The target is a helix-turn-helix DNA binding domain protein from Caudoviricetes.

Target sequence: MTVREKRIPLSPRLALDQFKEVWGDGYLLGDIATKLTCIEFEAMADLLLAIGVDERTIEAFEDDHSEGDDCGDMHCRCGDTDCIEERTKA

Starting nanobody, numbered sequentially along its chain: DVQLQASGGGSVQAGGSLRLSCVASQNISNFKSLGWYRQVPGSQRERVALIDYGIIRYAGSVEGRFTISRDNAKNSIYLQMNNLKPEDSAVYYCRARDFNKYWGQGTQVTVSS

Structure prediction before any mutation:
């Protein structure tokens, strides 16, 4: 009979270190970037920055995420005039 | 499999109102975002109104005139469109999102001067 063992979490400090090491990976971030909503992206990007992930990695993550946005969404990078006006308004 | 069915479009004179509805085939509380987009022939489909994790954003051209809302009990998303203008004429699509995007069929709105 197989008994399922309870997961033993890392201490908070070690958990953040491991998250940074694992999720500060350009390939992993790139795989999910277009699947995130703009709010999900912003929350992840801000956390990655706060825990010390390199800004270049975060910029690449934003570039990848932007390809999944529809016209008028916060991170859309299309050249449509109406979209440009929307995403540049104050 | 998620299906979205939009309805409520039609013809109306400028200054009029319409209410669009979108019914989802599953519980809309399962989606991370819910929104309305519109498309004029020859242009890209563009955001009109979006609920993303409870945060609501509108296109600048419709702010103050359009209101997005949801009714979880009816699995429905709505767009109340007031003070309609000819430039609001388009096919309106609802979108629901988890990790994937799901689009409705679209409903035509025509505003005449």
């Amino acid at each position: 009979m197989t008994v399922r063992e309870k997961r033993i979490p890392l201490s908070p400090r070690l958990a953040l270190d491991q998250f940074k090491e694992v999720w500060g990976d350009g390939y992993l971030l790139g795989d999910i970037a277009t699947k995130l909503t703009c709010i999900e992206f912003e929350a992840m990007a801000d956390l990655l920055l706060a825990i010390g992930v390199d800004e270049r990695t975060i910029e690449a993550f934003e570039d990848d995420h932007s390809e999944g946005d529809d016209c008028g969404d916060m991170h859309c990078r299309c050249g449509d005039t109406d979209c440009i006006e929307e995403r540049t308004k104050a | 499999d998620v299906q979205l069915q939009a309805s409520g479009g039609g013809s109306v004179q400028a200054g009029g109102s319409l209410r669009l509805s979108c019914v989802a085939s599953q519980n809309i509380s399962n989606f991370k975002s819910l929104g309305w987009y519109r498309q004029v022939p020859g242009s890209q489909r563009e955001r009109v109104a979006l609920i993303d994790y409870g945060i609501i954003r509108y296109a600048g051209s419709v702010e103050g005139r359009f209101t997005i809302s949801r009714d979880n009990a009816k699995n429905s998303i709505y767009l109340q469109m007031n003070n309609l203008k000819p430039e609001d004429s388009a096919v309106y699509y609802c979108r629901a999102r988890d990790f994937n995007k799901y689009w409705g069929q679209g409903t035509q709105v025509t505003v005449s001067s």

All structures and binding changes here are computed predictions, and none has been confirmed by measurement.

Against the target, the L50G form is predicted to perform worse than the starting nanobody, which remains the working design. L50, in CDR2, only grazes target D73, yet with glycine there the complex cannot be modelled reliably. The leucine may support the binder's own surface, a role that a residue without a side chain could not fill.

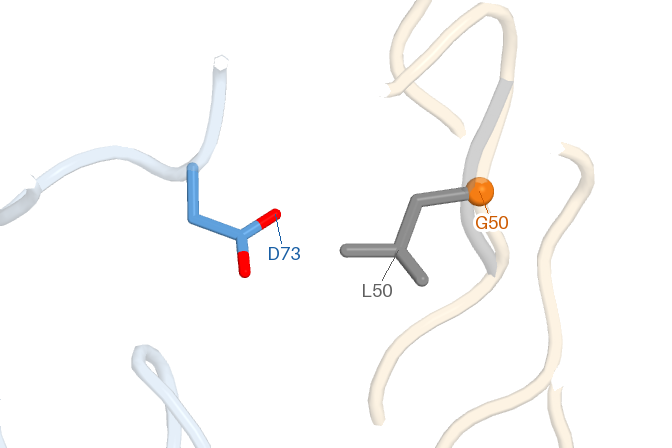
L50G laid onto the earlier design's pose near target D73, with the old side chain gray, the new residue orange and target residues blue. Dashes in these pictures mark polar contacts in a single prediction; the text counts only contacts that most of the models share.

Under R97F, in CDR3, the interface is expected to become neither stronger nor weaker. Arginine hydrogen-bonds to the backbone of target T34 and L36, whereas phenylalanine rests against target K35, L36 and T37. Binder K32 also gains a hydrogen bond to the backbone of target K35. The new contacts seem to offset the lost ones, and R97 stays.

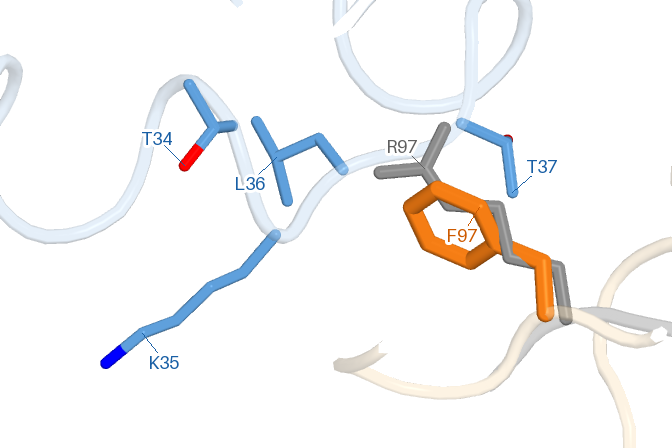
R97F beside target T34, K35, L36 and T37.

R97L is worth a look, because it is predicted to impair binding. Leucine cannot make arginine's side-chain hydrogen bonds, and no dependable pose emerges. Perhaps it also lacks the broad, flat surface with which phenylalanine compensates. The mutation is dropped.

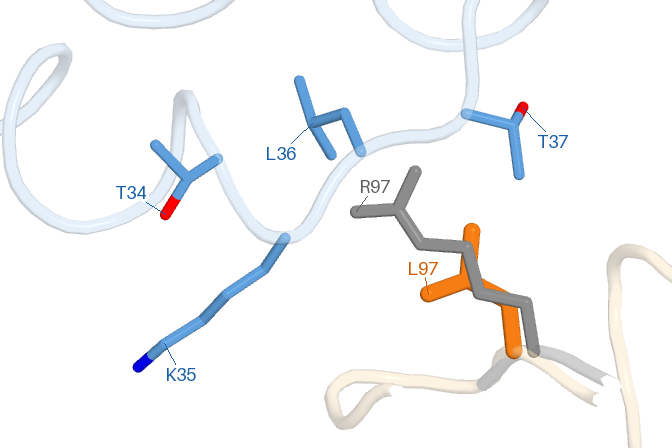
R97L beside target T34, K35, L36 and T37.

Here's my read on F99R, in CDR3: probably a gain in modelled affinity. Phenylalanine simply lies against target K35. Arginine keeps that contact, hydrogen-bonds to the same residue's backbone and forms a salt bridge with target E40. Meanwhile binder K32 gives up its own bridge to E40 and its packing against target T37 and E40, and binder S33 settles against T37. A long cationic side chain that engages both backbone and acid appears worth the trade. F99R enters the working design.

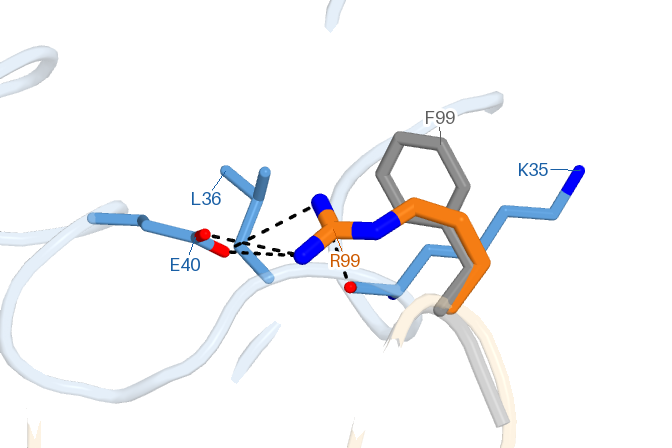
F99R with target K35, L36 and E40.

Here is the call for R57I, in CDR2: predicted binding is down. Arginine only brushes target M74, and isoleucine makes no lasting contact, although binder R97 gains packing against target T37. These contacts do not explain the loss. Positive charge may help at a distance against this acidic target, and R57 is retained.

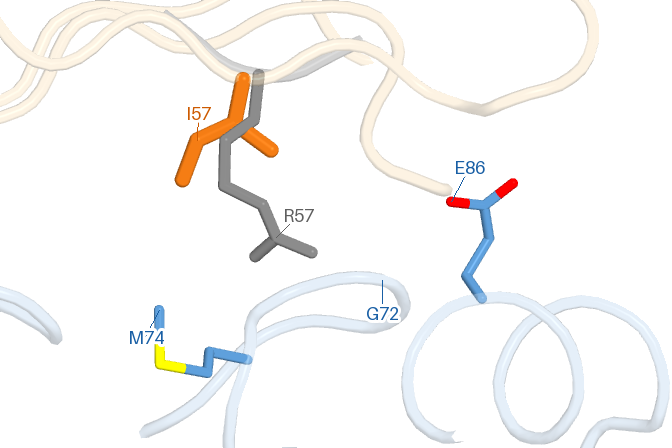
R57I with target G72, M74 and E86.

Against the target, the A59R form is predicted to outperform the working design. At this CDR2 position, alanine scarcely reaches target E86 and K89, while arginine lies against E86. Binder K101 stops packing against target D70, but the added reach and positive charge beside a glutamate plausibly outweigh that. A59R is carried forward with F99R.

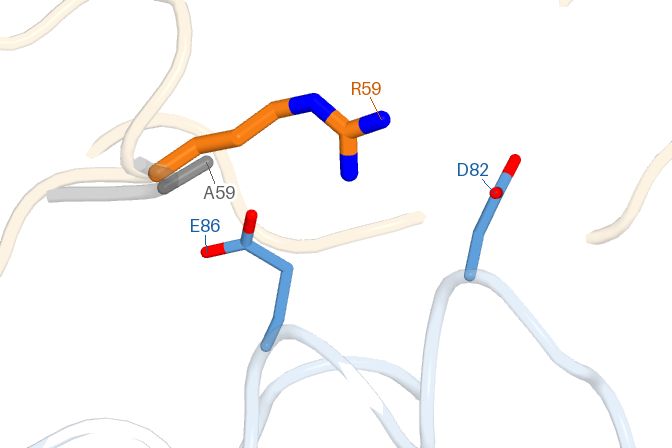
A59R with target D82 and E86.

Under R59Y, the interface is expected to become much weaker. The arginine that meets target E86 is gone, and the binder can no longer be placed with confidence. A rigid, uncharged ring may fit this acidic patch poorly, though there are no new contacts to confirm it. R59 stays.

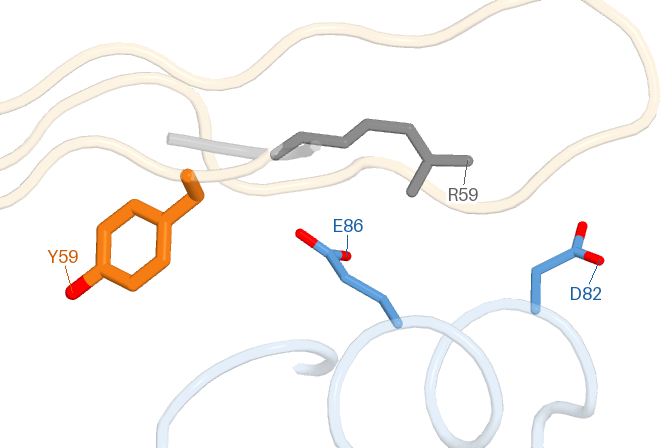
R59Y with target D82 and E86.

R57P deserves a look, because it lowers predicted binding. Arginine's glancing contacts with target M74 and A90 disappear, and proline offers nothing steady in return. Target E86 also loses its salt bridge with binder R47 and its packing with binder R59. Proline may disturb the local backbone, on top of removing the charge as isoleucine does. The working design is unchanged.

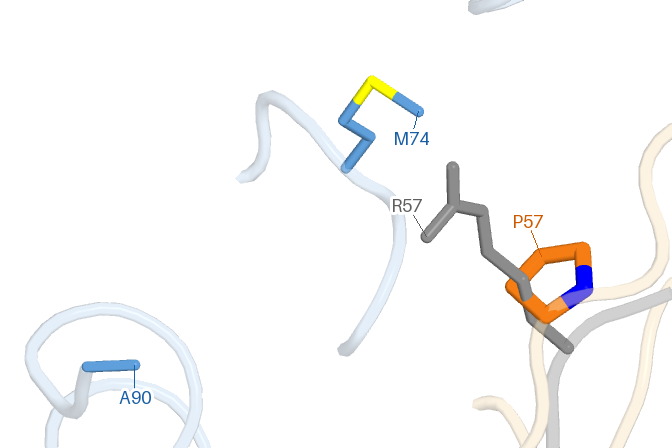
R57P with target M74 and A90.

My read on L50M/D52Y, both in CDR2: probably a large loss in computed affinity. Binder L50 hardly meets the target, but D52 hydrogen-bonds to target T37 and the backbone of C38 and I39, and packs against I39. Tyrosine is unlikely to reproduce that compact network. Still, the design has no trustworthy pose and neither mutation is tested alone, so the blame cannot be assigned. Both are discarded.

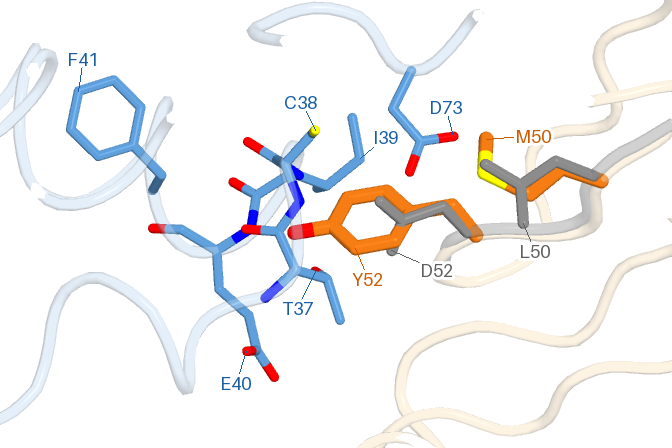
L50M/D52Y laid onto the earlier design's pose, with target T37, C38, I39, E40, F41 and D73.

The call for L50R: predicted binding is sharply down. Where leucine only skims target D73, arginine forms a salt bridge with it, and binder R59 gains packing against target D82. The contacts therefore do not account for the result. One possibility is that the site suits leucine's size and nonpolar character, so that accommodating a long charged group costs more than the bridge returns. L50 is kept.

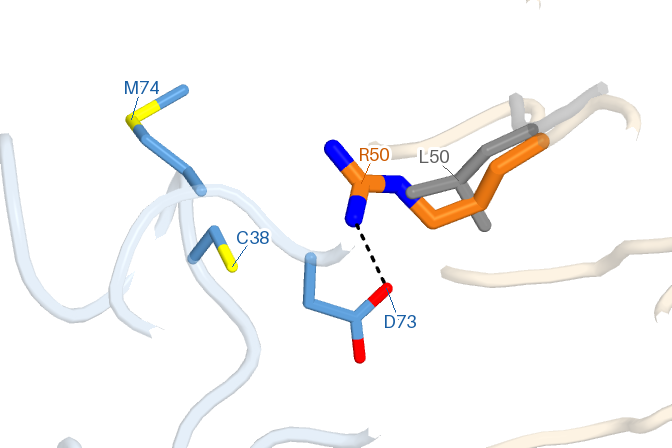
L50R with target C38, D73 and M74.

Against the target, the D98S form is predicted to perform on a par with the working design. Either side chain at this CDR3 position makes only marginal contact with target K35. Neighbouring binder R97 gains a hydrogen bond to the backbone of target G68 and a salt bridge with target D69, to no evident net benefit. The mutation is not adopted.

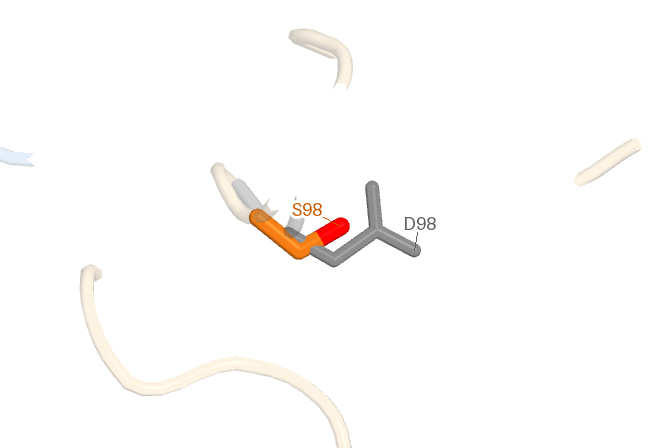
D98S, with no target residue close enough to be drawn.

Under S33H, in CDR1, the modelled interface becomes far weaker. Both side chains sit against target T37, and binder R97 now does too. However, binder D52 loses its hydrogen bond to the backbone of target C38, and binder W103 comes away from target D70. Easing the like-charge approach of binder E46 to target D82 does not rescue the design. The larger ring may nudge the partners out of register, and S33 stays.

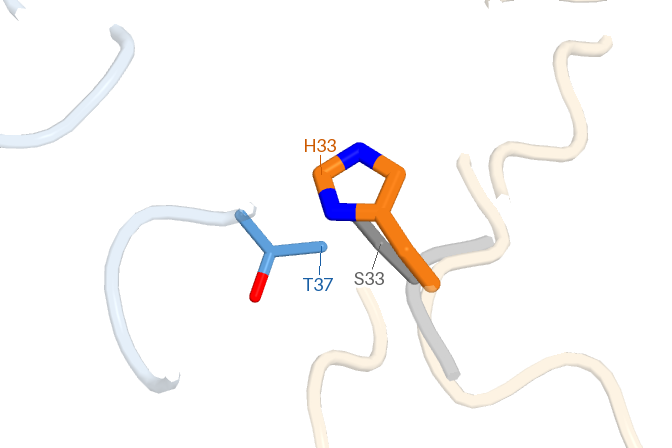
S33H beside target T37.

Y53W/R97K is worth a look, because it is predicted to improve binding. In CDR2, tryptophan preserves tyrosine's packing against target I39 and E40 and its hydrogen bond to E40, using a larger ring system. In CDR3, lysine keeps arginine's hydrogen bond to the backbone of target T34 and adds packing against T37. Either could improve the fit, but they arrive together and neither can be credited alone. Both join the working design.

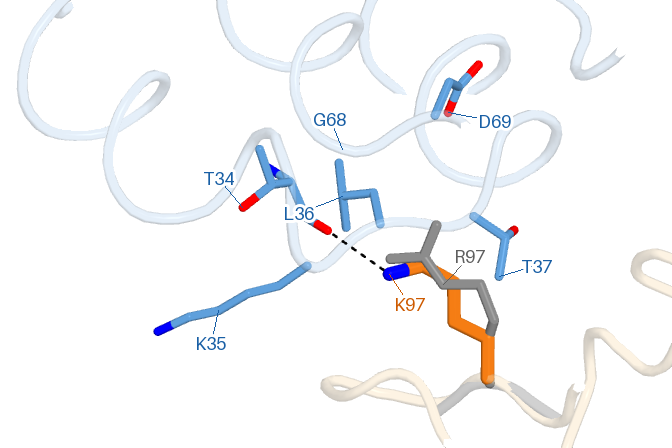
R97K with target T34, K35, L36, T37, G68 and D69.

Here's my read on R99Y: probably a loss in predicted affinity. Tyrosine still leans on target K35 but lacks arginine's hydrogen bond to that backbone and its salt bridge with target E40. Binder K32 returns to target T37 and E40, and binder S33 leaves T37. This restores the arrangement seen with phenylalanine, suggesting that arginine's polar contacts are its advantage. R99 remains.

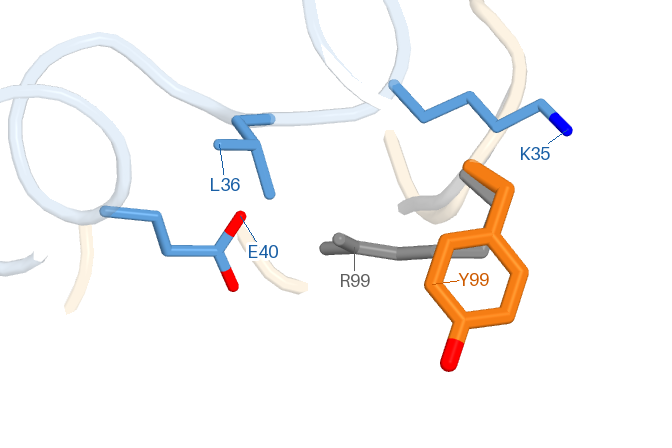
R99Y with target K35, L36 and E40.

Here is the call for I55L, in CDR2: computed binding is flat. Both isomers make hydrophobic contact with target I39, and the position of the branch seems to matter little. The working design keeps I55.

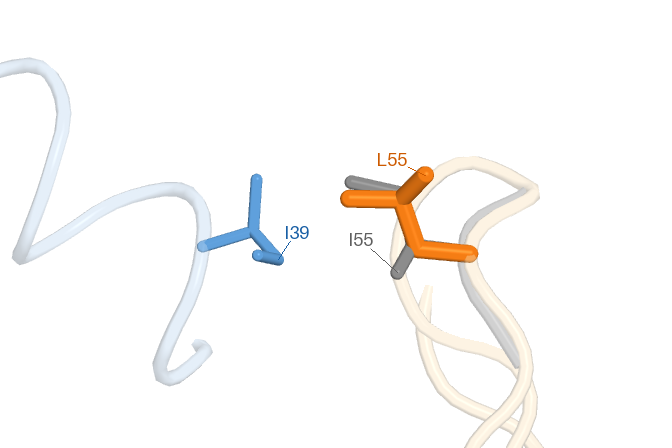
I55L beside target I39.

Against the target, the R59A form is predicted to fare worse than the working design. By now R59 forms a salt bridge with target D82 as well as lying against E86, while alanine hardly reaches target E86 and K89. The reversion supports the idea that length and positive charge help here, and R59 is retained.

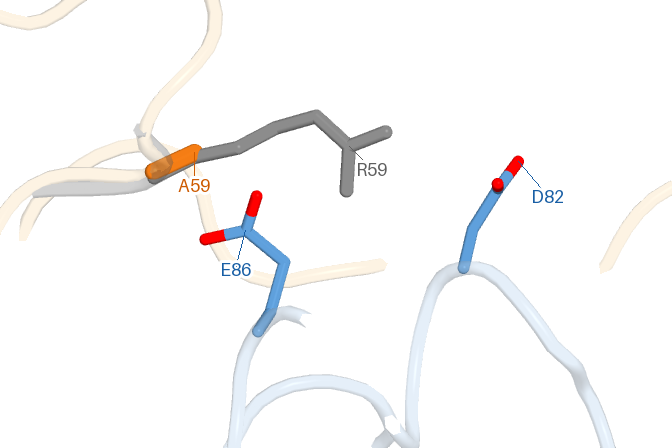
R59A with target D82 and E86.

The best design overall carries Y53W/A59R/R97K/F99R. It is predicted to bind far better than the starting nanobody, and its interface is modelled with confidence.

Final sequence: DVQLQASGGGSVQAGGSLRLSCVASQNISNFKSLGWYRQVPGSQRERVALIDWGIIRYRGSVEGRFTISRDNAKNSIYLQMNNLKPEDSAVYYCRAKDRNKYWGQGTQVTVSS

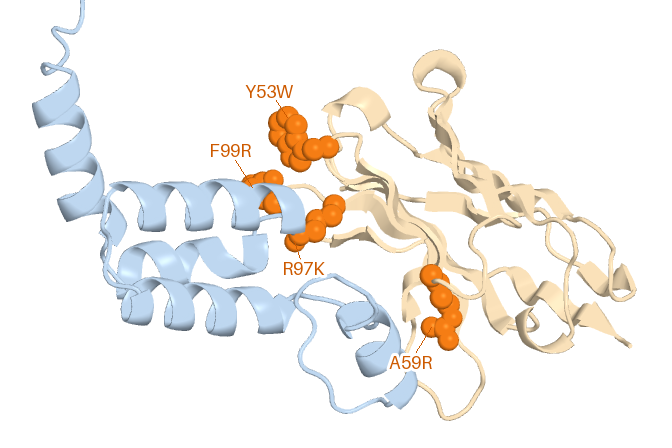
The whole final complex, with the target pale blue, the binder pale orange and the side chains of Y53W/A59R/R97K/F99R as orange spheres.

For this target, the predictions favor well-placed positive charge. The clearest cases are arginine at binder position 99, reaching target E40 and the K35 backbone, and arginine at 59, facing target D82 and E86. They also favor binder W53 and K97 as a pair, and accept either isoleucine or leucine at 55 against target I39.

The rest of the modelled interface rests on contacts whose contributions are not tested individually. Binder D52 hydrogen-bonds to the target stretch from T37 to I39. Binder Y37, R95, K101 and W103 gather around target D70 and D73, while binder Q44, R47 and G60 between them engage target C71, G72 and E86.

The predictions favor keeping the binder's small S33, along with L50 and R57, even though those last two make little direct contact. They disfavor histidine at 33, glycine or arginine at 50, the L50M/D52Y pair, isoleucine or proline at 57, alanine or tyrosine at 59, leucine at 97, and phenylalanine or tyrosine at 99. As L50R shows, even on this acidic surface a new salt bridge is no guarantee of better predicted binding.